Engineer: This site mixes exposed strand backbone, greasy patches, and acidic and basic side chains lying close together. How does a small protein satisfy the hydrogen bonds and cover the nonpolar surface without setting like charges against each other? The target is an aspartyl protease from Cyanobacteriota, and the binder is a 72-residue minibinder.

The target sequence: MGKLILPNLQGKQMGQVIVTLTVTNRIDQVLAQRGFISSQEVRSYTLDNVLVDTGATLLCLPASILSQLGLVQGGEAQVETAAGVQQGRIFRDVELSIGERQGTFDCLELTEVPYALLGVTPMEVLGLEPDLKNRKLRILPMNSEQTYLSVL

The starting binder: AIRILYYDDDDDREYADYDLDAMNEEDRREFEKLASLVKKNRGGAPNSPRLRRLLRRLRRFFRRVFRKQRRR

In silico complex, binder last:
Amino acid sequence: MGKLILPNLQGKQMGQVIVTLTVTNRIDQVLAQRGFISSQEVRSYTLDNVLVDTGATLLCLPASILSQLGLVQGGEAQVETAAGVQQGRIFRDVELSIGERQGTFDCLELTEVPYALLGVTPMEVLGLEPDLKNRKLRILPMNSEQTYLSVL
Amino acid sequence: AIRILYYDDDDDREYADYDLDAMNEEDRREFEKLASLVKKNRGGAPNSPRLRRLLRRLRRFFRRVFRKQRRR
């Protein structure tokens, strides 16, 4: 398990939330769980300086991190950025861990910057809420749910 | 701010909490063949087309197996 320190964004503005989280190659985890590789061979990195960004949809990772994780492109997306609408590459099989919450998520590749963003989809799924006053993520006590729509 | 306008979501991700120990013998043999191929290819060139095909096969395998488990 490795640790990678992303660049500090230099001077936090009031209300920014910066977190530490772990990203892991989920396929490596499955192989290790079944004995095909050792647990030491699972590619996993703890990332500091990840920006919580409620204007982003997905977990977004720089291309260098995705390459070090050994992930492959599993799709494409049309994305809206400040520079306009463009195509982005989607990587699947990223296991995201923050504190005691974890899950597998799609990830958007960031090609021009060395930092990472934690967007709204993983926060909603994991029950996380930004706390701007304390500059941290709050972990909500439940997860609700599986509402009646899930039953369908 | 980076907003997704649309993309093709992979529905089999919903089975991430599946029980790998519950496979029958036939499914276990199929898994072992796929896993061995993935192991051989996991360290190769970045974003390898061969690894992408193998992972697509592995995802389809998991979706099939874990649909059986959910019915219980």
């Amino acid at each position: 398990m490795g640790k990678l320190i992303l660049p500090n964004l230099q001077g936090k503005q009031m209300g920014q939330v910066i977190v530490t989280l772990t990203v892991t190659n989920r396929i490596d985890q499955v192989l290790a769980q079944r004995g095909f590789i050792s647990s030491q061979e699972v590619r996993s990195y703890t990332l500091d300086n990840v920006l919580v960004d409620t204007g982003a949809t997905l977990l977004c990772l720089p291309a260098s991190i995705l390459s070090q994780l050994g992930l492959v492109q599993g799709g494409e997306a049309q994305v809206e950025t400040a520079a306009g609408v463009q195509q982005g590459r989607i990587f699947r099989d990223v296991e995201l861990s923050i504190g005691e919450r974890q899950g597998t998520f799609d990830c958007l590749e960031l090609t021009e910057v060395p930092y990472a963003l934690l967007g709204v989809t993983p926060m909603e799924v994991l029950g996380l809420e930004p706390d701007l006053k304390n500059r941290k993520l709050r972990i909500l006590p439940m997860n609700s749910e599986q509402t009646y729509l899930s039953v369908l | 701010a980076i907003r997704i306008l649309y993309y093709d979501d992979d529905d089999d991700r919903e089975y991430a909490d599946y029980d790998l120990d519950a496979m029958n013998e036939e499914d276990r043999r199929e898994f072992e063949k796929l896993a061995s191929l993935v192991k051989k290819n996991r360290g190769g060139a970045p974003n390898s087309p061969r690894l992408r095909r193998l992972l697509r096969r592995l995802r389809r395998f998991f979706r099939r197996v874990f649909r059986k488990q959910r019915r219980r």

Analyst: All structures and binding effects here come from computation, not measurement. In the starting model, the binder's N-terminal strand pairs with target Q78 and E80, while its two helices lie near target F36 and V72. Each trial changes the parent, meaning the best binder so far.

Engineer: Take L5I/Y7E/A16K/A35I. Binder L5 lies against target Q78, E80 and V85, and Y7 hydrogen-bonds to target D106. A16 grazes target R26, and A35 touches target F36.

Analyst: This is expected to hurt badly, and no reliable complex emerges. Glutamate at position 7 may be repelled by target D106, though the other changes could share the blame.

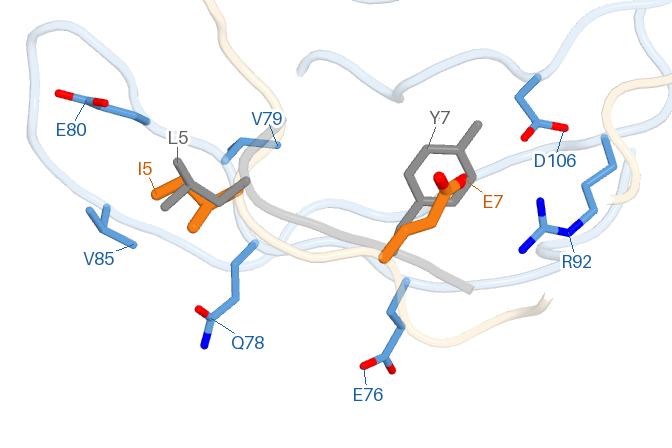
Close-up of L5I/Y7E near target Q78, E80 and D106, with old side chains gray, new ones orange and target residues blue. These views use one predicted model apiece and draw its polar contacts as dashes; the text counts only contacts that most of the models share.

Engineer: What about A16Q/F31L/A35Q/K39E? Besides A16 near target R26, these replace binder residues gathered around target F36, whose backbone takes a hydrogen bond from K39.

Analyst: It is much less likely to bind, by the model. The binder moves, and although L31 and Q35 still touch target F36, Q16 and E39 find no lasting partner. Glutamate cannot donate lysine's hydrogen bond, which may contribute.

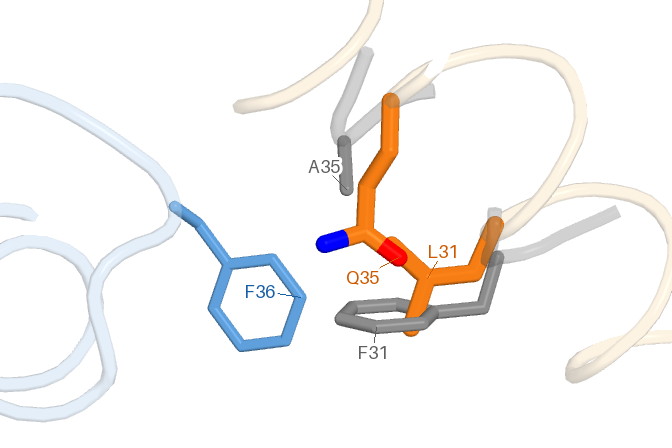
F31L/A35Q beside target F36, with the old binder laid onto the new pose.

Engineer: In D9Y/F31I/N47Y/R52M, binder D9 sits near the like charge of target D106, and F31 covers target R34 and F36. N47 and R52 both hydrogen-bond to the backbone of target Q73.

Analyst: A far weaker binder is expected, with no dependable pose. Losing those polar anchors and the aromatic ring could outweigh any relief from repulsion.

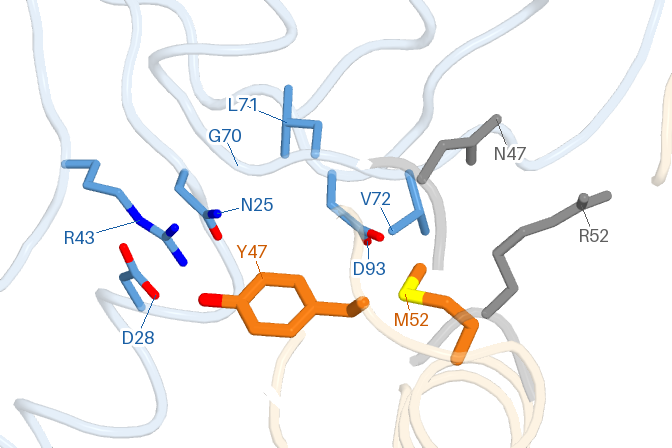
N47Y/R52M near target V72 and D93, with the variant laid onto the earlier design's pose.

Engineer: And Y18F/A35S/K39E/N47S? Binder Y18 brushes target V30, A35 and K39 meet target F36, and N47 holds target Q73.

Analyst: The set is expected to hurt greatly, and the model cannot place it with confidence. The side chains that reached the backbones of target F36 and Q73 are replaced together, so neither loss can be singled out.

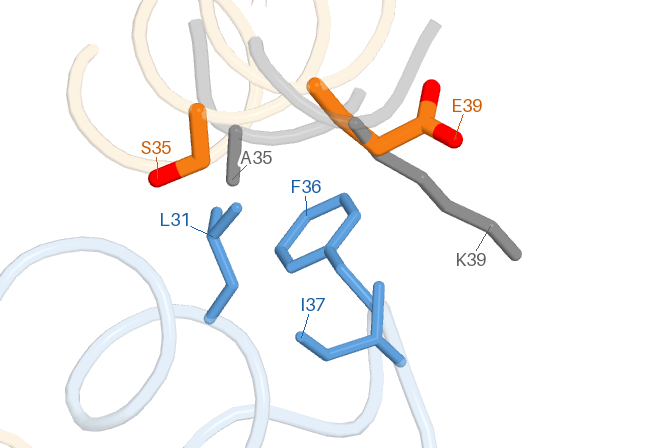
K39E/A35S beside target L31, F36 and I37.

Engineer: Consider A1D/R3G/L58A/R59K. Binder A1 touches target G55, R3 forms a salt bridge with target E80, and R59 forms one with target D93. L58 has no regular partner.

Analyst: By the model, binding is far less likely, and the placement is unreliable. Glycine removes a charge pair and tends to loosen a strand, which plausibly undermines the pairing at target E80.

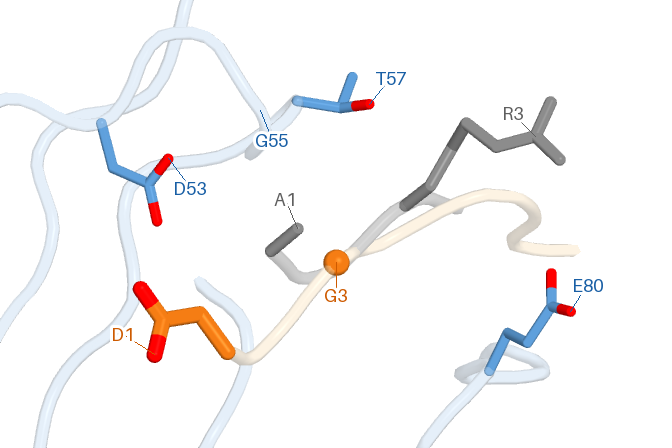
R3G/A1D near target D53, G55, T57 and E80.

Engineer: How does R3L/Y7H/D10N/A16I fare? Binder R3 pairs with target E80, Y7 touches target L58, A77 and D106, A16 grazes target R26, and D10 is free.

Analyst: It is expected to be a weaker binder. H7 still hydrogen-bonds to target D106, and I16 rests on target R26. L3 keeps the backbone bond to target E80 but has no charge to offer, a possible cause of the decline.

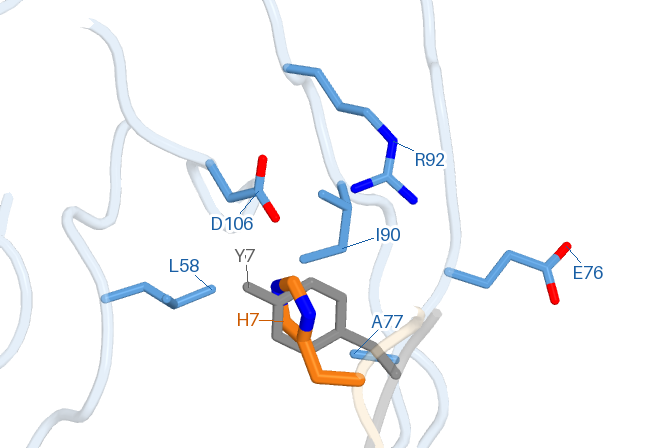
Y7H among target L58, A77, R92 and D106.

Engineer: Now A1G/I4V/Y6K/E14A. Binder A1 touches target G55, and I4 nestles among target T57, L58, A77, V79 and L108. Y6 pairs through its backbone with target Q78, while E14 has no steady contact.

Analyst: These changes are expected to help, and all carry into the new parent. V4 and K6 keep their backbone bonds, A14 meets target F105, and binder I2 now reaches target L108. The smaller valine may let the strand settle differently, and alanine may suit a nonpolar neighbor better than glutamate does, but neither is tested alone.

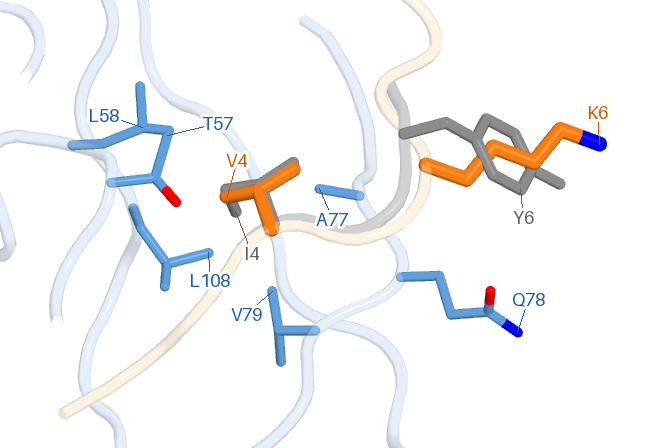
I4V/Y6K with target T57, L58, Q78, V79 and L108.

Engineer: On that parent, what does L5M/A14D/V38M/K39Y do? Binder L5 spans target Q78, V79, E80 and V85, and A14 touches target F105. V38 skims target I27 and L31, and K39 bonds to target F36.

Analyst: It is expected to hurt considerably. M5 loses target V79 and V85, D14 leaves target F105, and Y39 keeps only target I37. Thinner nonpolar contact and the missing hydrogen bond are likely costs.

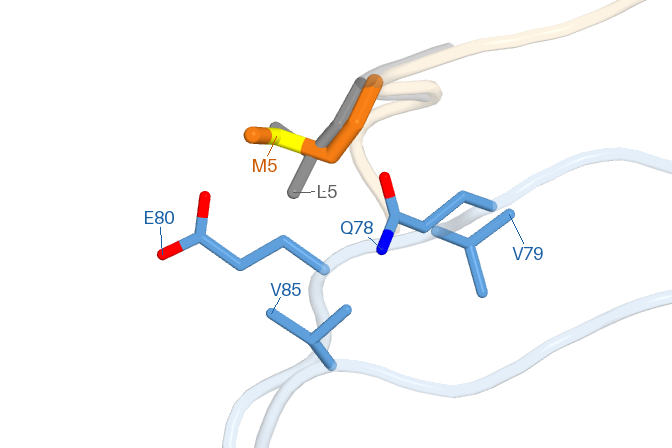
L5M against target Q78, V79, E80 and V85.

Engineer: Then L5Y/Y7D/A16Y/V38A. Binder L5 covers that same strand surface, and Y7 contacts target I90 and D106. A16 lies lightly on target R26 and T104, and V38 on target I27 and L31.

Analyst: The model makes this much less likely to bind. The pose moves, and Y5 hydrogen-bonds to target E80 but gives up target V79 and V85. D7 loses contact, Y16 only skims the surface, and binder K6 loses its backbone pairing with target Q78. A disturbed strand seems the likeliest explanation.

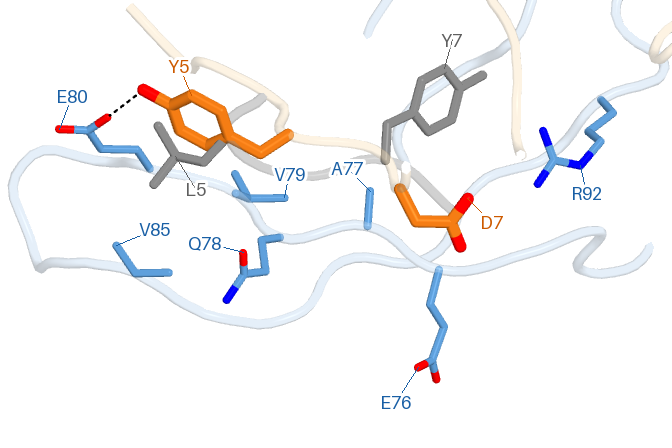
L5Y/Y7D near target Q78, E80, V85 and R92.

Engineer: What of D8Y/A14S/R59M/R72Y? Binder D8 is just within reach of target E76 and R92, A14 touches target F105, R59 pairs with target D93, and R72 is free.

Analyst: It is expected to be a much weaker binder. Yet Y8 spreads over target E76, A77, Q78 and Q87, and S14 bonds to the backbone of target D106. M59 loses the salt bridge, and binder K39 releases target F36. Those losses may matter, but the contacts do not readily explain so large a drop.

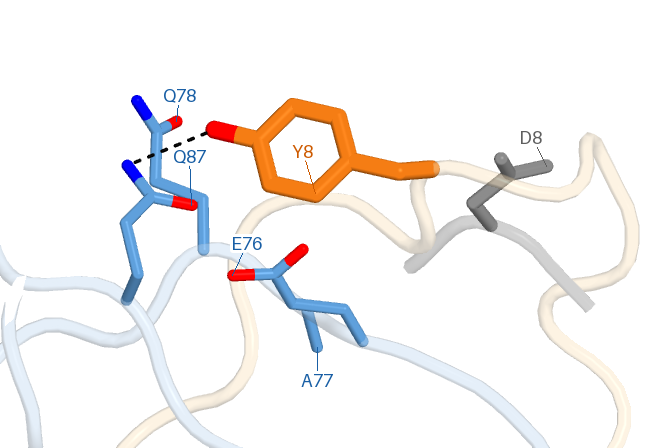
D8Y with target E76, A77, Q78 and Q87.

Engineer: Take D10K/A14V/Y15M/R42S. Binder D10 grazes target R92, A14 meets target F105, and Y15 pairs with target T104. R42 forms salt bridges with target D28 and E41.

Analyst: Binding becomes far less likely, by the model, which finds no trustworthy arrangement. Serine is short and uncharged, so it probably cannot link those acids.

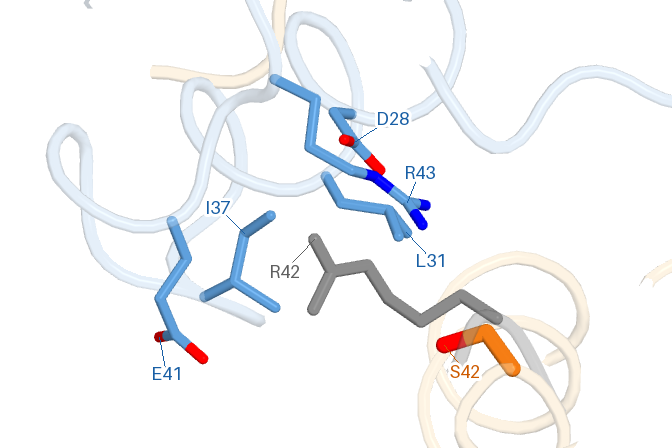
R42S near target D28, E41 and R43, with the variant laid onto the earlier design's pose.

Engineer: And D11E/Y15P/E25P/R42K? Binder D11 and E25 have no stable partners, while Y15 holds target T104 and R42 spans target D28 and E41.

Analyst: This is expected to hurt severely. K42 retains target D28 but loses target E41, perhaps because lysine lacks arginine's broad hydrogen-bonding tip. P15 leaves target T104 and bonds to target R26 instead. Proline has no backbone NH to donate, and at position 25 it may also strain the helix.

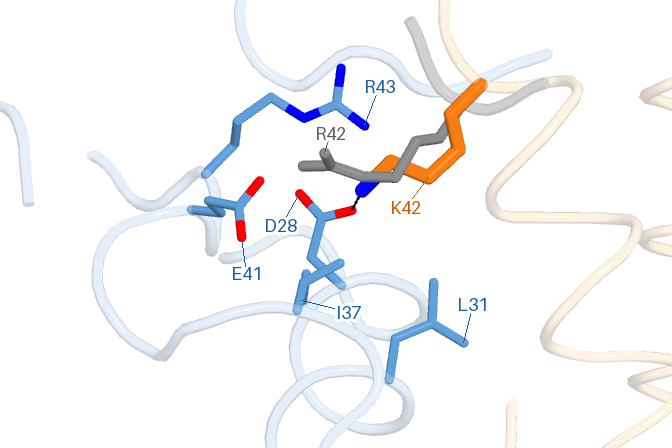
R42K among target D28, I37, E41 and R43.

Engineer: In I2L/D9L/R52E/L58V, binder I2 fits among target V79, T81, L108 and L117, and D9 is near target D106. R52 lies on target V72 and Q73, and L58 on target I27.

Analyst: A much weaker binder is expected. L2 keeps its neighbors and adds target L110, but E52 nearly lets go and V58 loses contact. The damage may therefore lie along the second helix.

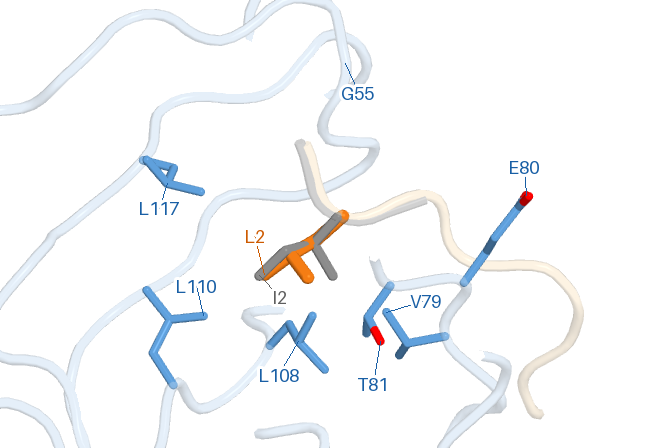
I2L among target V79, T81, L108, L110 and L117.

Engineer: How about R28H/F31W/S36G/K39D? Binder R28 is near the like charge of target R34, and F31 covers target V30 and R34. S36 brushes target F36, and K39 bonds to its backbone.

Analyst: It is far less likely to bind, by the model. H28 removes the repulsion and W31 extends to target F36, but D39 loses the hydrogen bond. Every replacement of K39 has come in a losing set, which suggests a role in this pose without proving it. Glycine may also soften the helix.

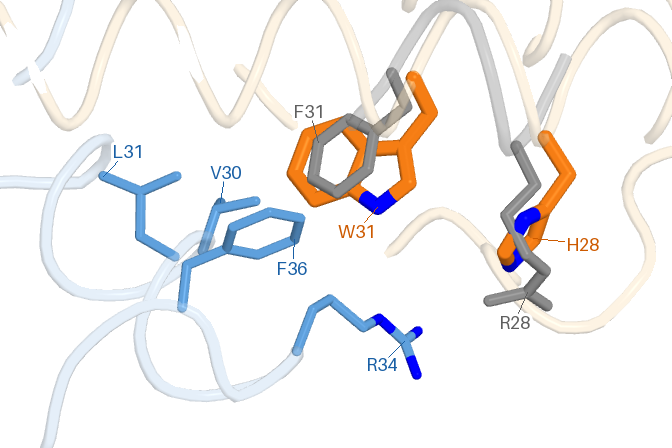
F31W/R28H beside target V30, L31, R34 and F36.

Engineer: Consider Y7R/A16Y/A35S/L51R. Binder Y7 hydrogen-bonds to target D106, A16 skims target R26 and T104, A35 touches target F36, and L51 touches target V72.

Analyst: The result is expected to be a stronger binder, and it becomes the parent with all its changes. The pose shifts, letting R7 form a salt bridge with target D106, despite nearby target R92, and R51 one with target E41. Y16 hydrogen-bonds to target R92 and D106 and pairs with the backbone of target T104, while S35 stays on target F36. A16Y and A35S each appeared in a losing set, so any benefit from them probably depends on their company.

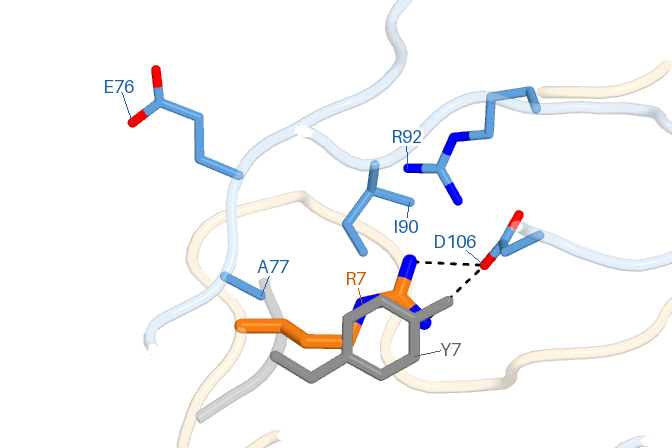
Y7R near target E76, I90, R92 and D106.

Engineer: From there, what about R7K/A14G/Y18D/R63N? Binder R7 pairs with target D106, as does the backbone of A14. Y18 hydrogen-bonds to target D93, and R63 lies over target I27 and V72.

Analyst: These changes are expected to hurt substantially. K7 and G14 both keep their bonds to target D106. D18 turns to target R26, and N63 trades its nonpolar contacts for a hydrogen bond to target D93. Lost surface coverage at 18 and 63 is a plausible cause.

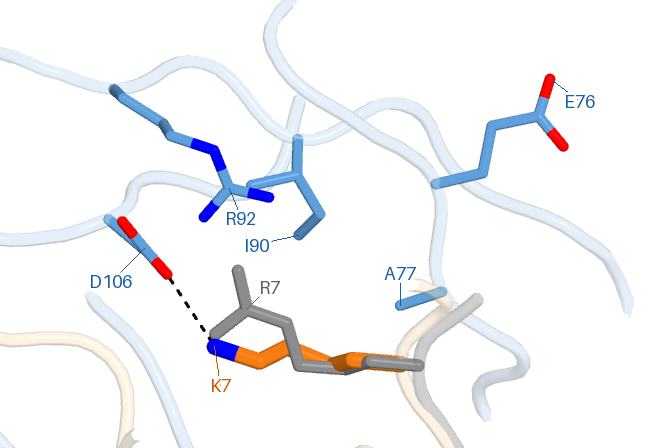
R7K near target A77, R92 and D106.

Engineer: And R13Q/R51K/L58F/F66L? Binder R13 grazes target D106, and R51 pairs with target E41. L58 covers target L31 and F36, and F66 covers target I27.

Analyst: The model rates it much less likely to bind. F58 and L66 keep their partners, but K51 loses the salt bridge and binder Y16 loses its hydrogen bonds to target R92 and D106. The polar losses look the more likely reason.

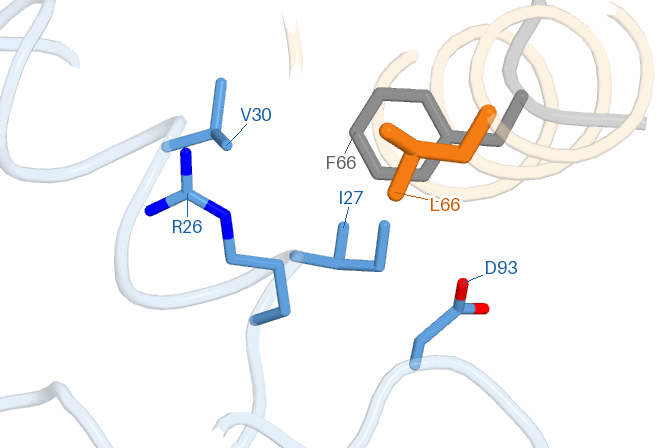
F66L near target R26, I27, V30 and D93.

Engineer: Take R7D/Y15P/F31Y/F66A. Binder R7 holds target D106, and Y15 rests on target F105 and V125. F31 meets target R34 and F36, and F66 meets target I27.

Analyst: It is expected to be a weaker binder. Y31 keeps its contacts, but D7 forfeits the salt bridge, and P15 and A66 hardly reach the target. Reversing the charge and removing those rings probably both contribute.

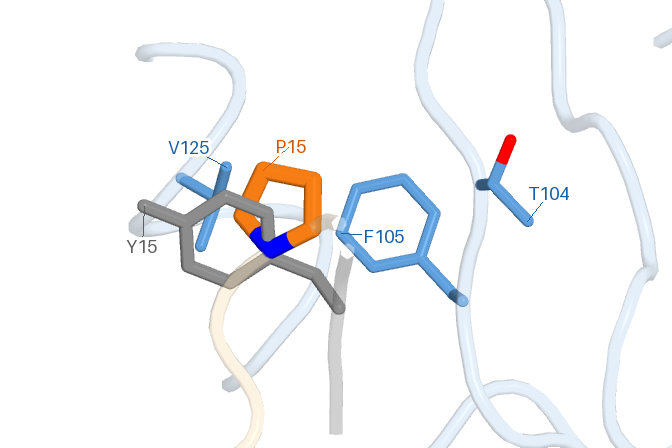
Y15P beside target T104, F105 and V125.

Engineer: What happens with I2L/D21P/V38I/L55P? Binder I2 occupies the pocket by target L108 and L117, and D21 brushes target R34. V38 touches target F36, and L55 touches target I37.

Analyst: This is expected to hurt heavily, leaving no credible pose. Proline at 55 could break the second helix. I2L preserved its contacts earlier, so it is a less obvious suspect.

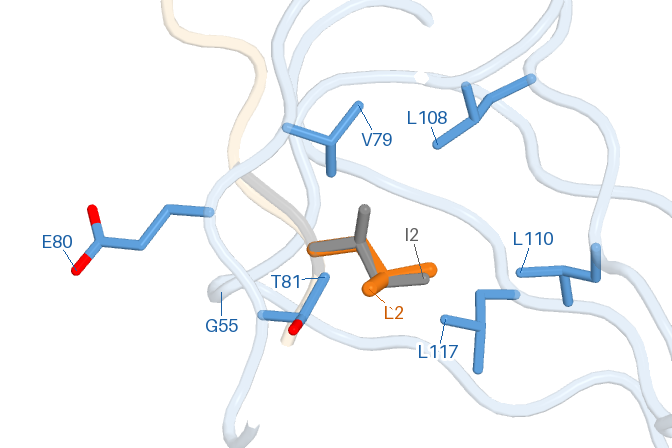
I2L with target G55, V79, L108 and L117.

Engineer: Which design comes out best overall?

Analyst: The one combining A1G/I4V/Y6K/E14A with Y7R/A16Y/A35S/L51R. It is expected to be a far stronger binder than the start, with a confidently modelled interface.

Its sequence: GIRVLKRDDDDDRAYYDYDLDAMNEEDRREFEKLSSLVKKNRGGAPNSPRRRRLLRRLRRFFRRVFRKQRRR

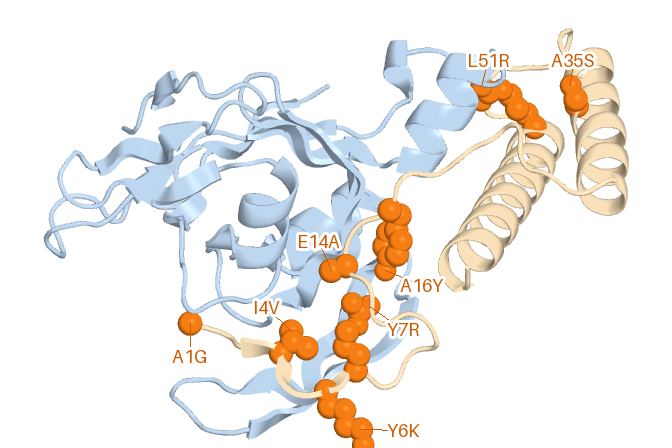
The whole final complex, with the target pale blue, the binder pale orange and side chains that differ from the start as orange spheres.

Engineer: So what does this target want from a binder?

Analyst: The predictions favor an intact N-terminal segment whose backbone pairs with target G55, T57, Q78 and E80. It carries branched nonpolar side chains at binder positions 2, 4 and 5, with arginine at 3 for target E80 and at 7 for target D106. In the following loop, they favor alanine at 14 and tyrosines at 15, 16 and 18, which cover target F105 and hydrogen-bond to target R92, D93 and D106.

On the helices, binder F31, V38, L55, L58, F62 and F66 cover the nonpolar patch of target I27, V30, L31, F36 and I37. Binder arginines 51, 59 and 70 meet target E41, D28 and D93. Binder K39 and R42 anchor the earlier pose but are not among the final design's main contacts.

Since changes always come in groups, single-position lessons remain inferences. The predictions argue against acids at binder position 7, prolines in the helices or at 15, and gaining local contacts at the cost of established backbone bonds and salt bridges.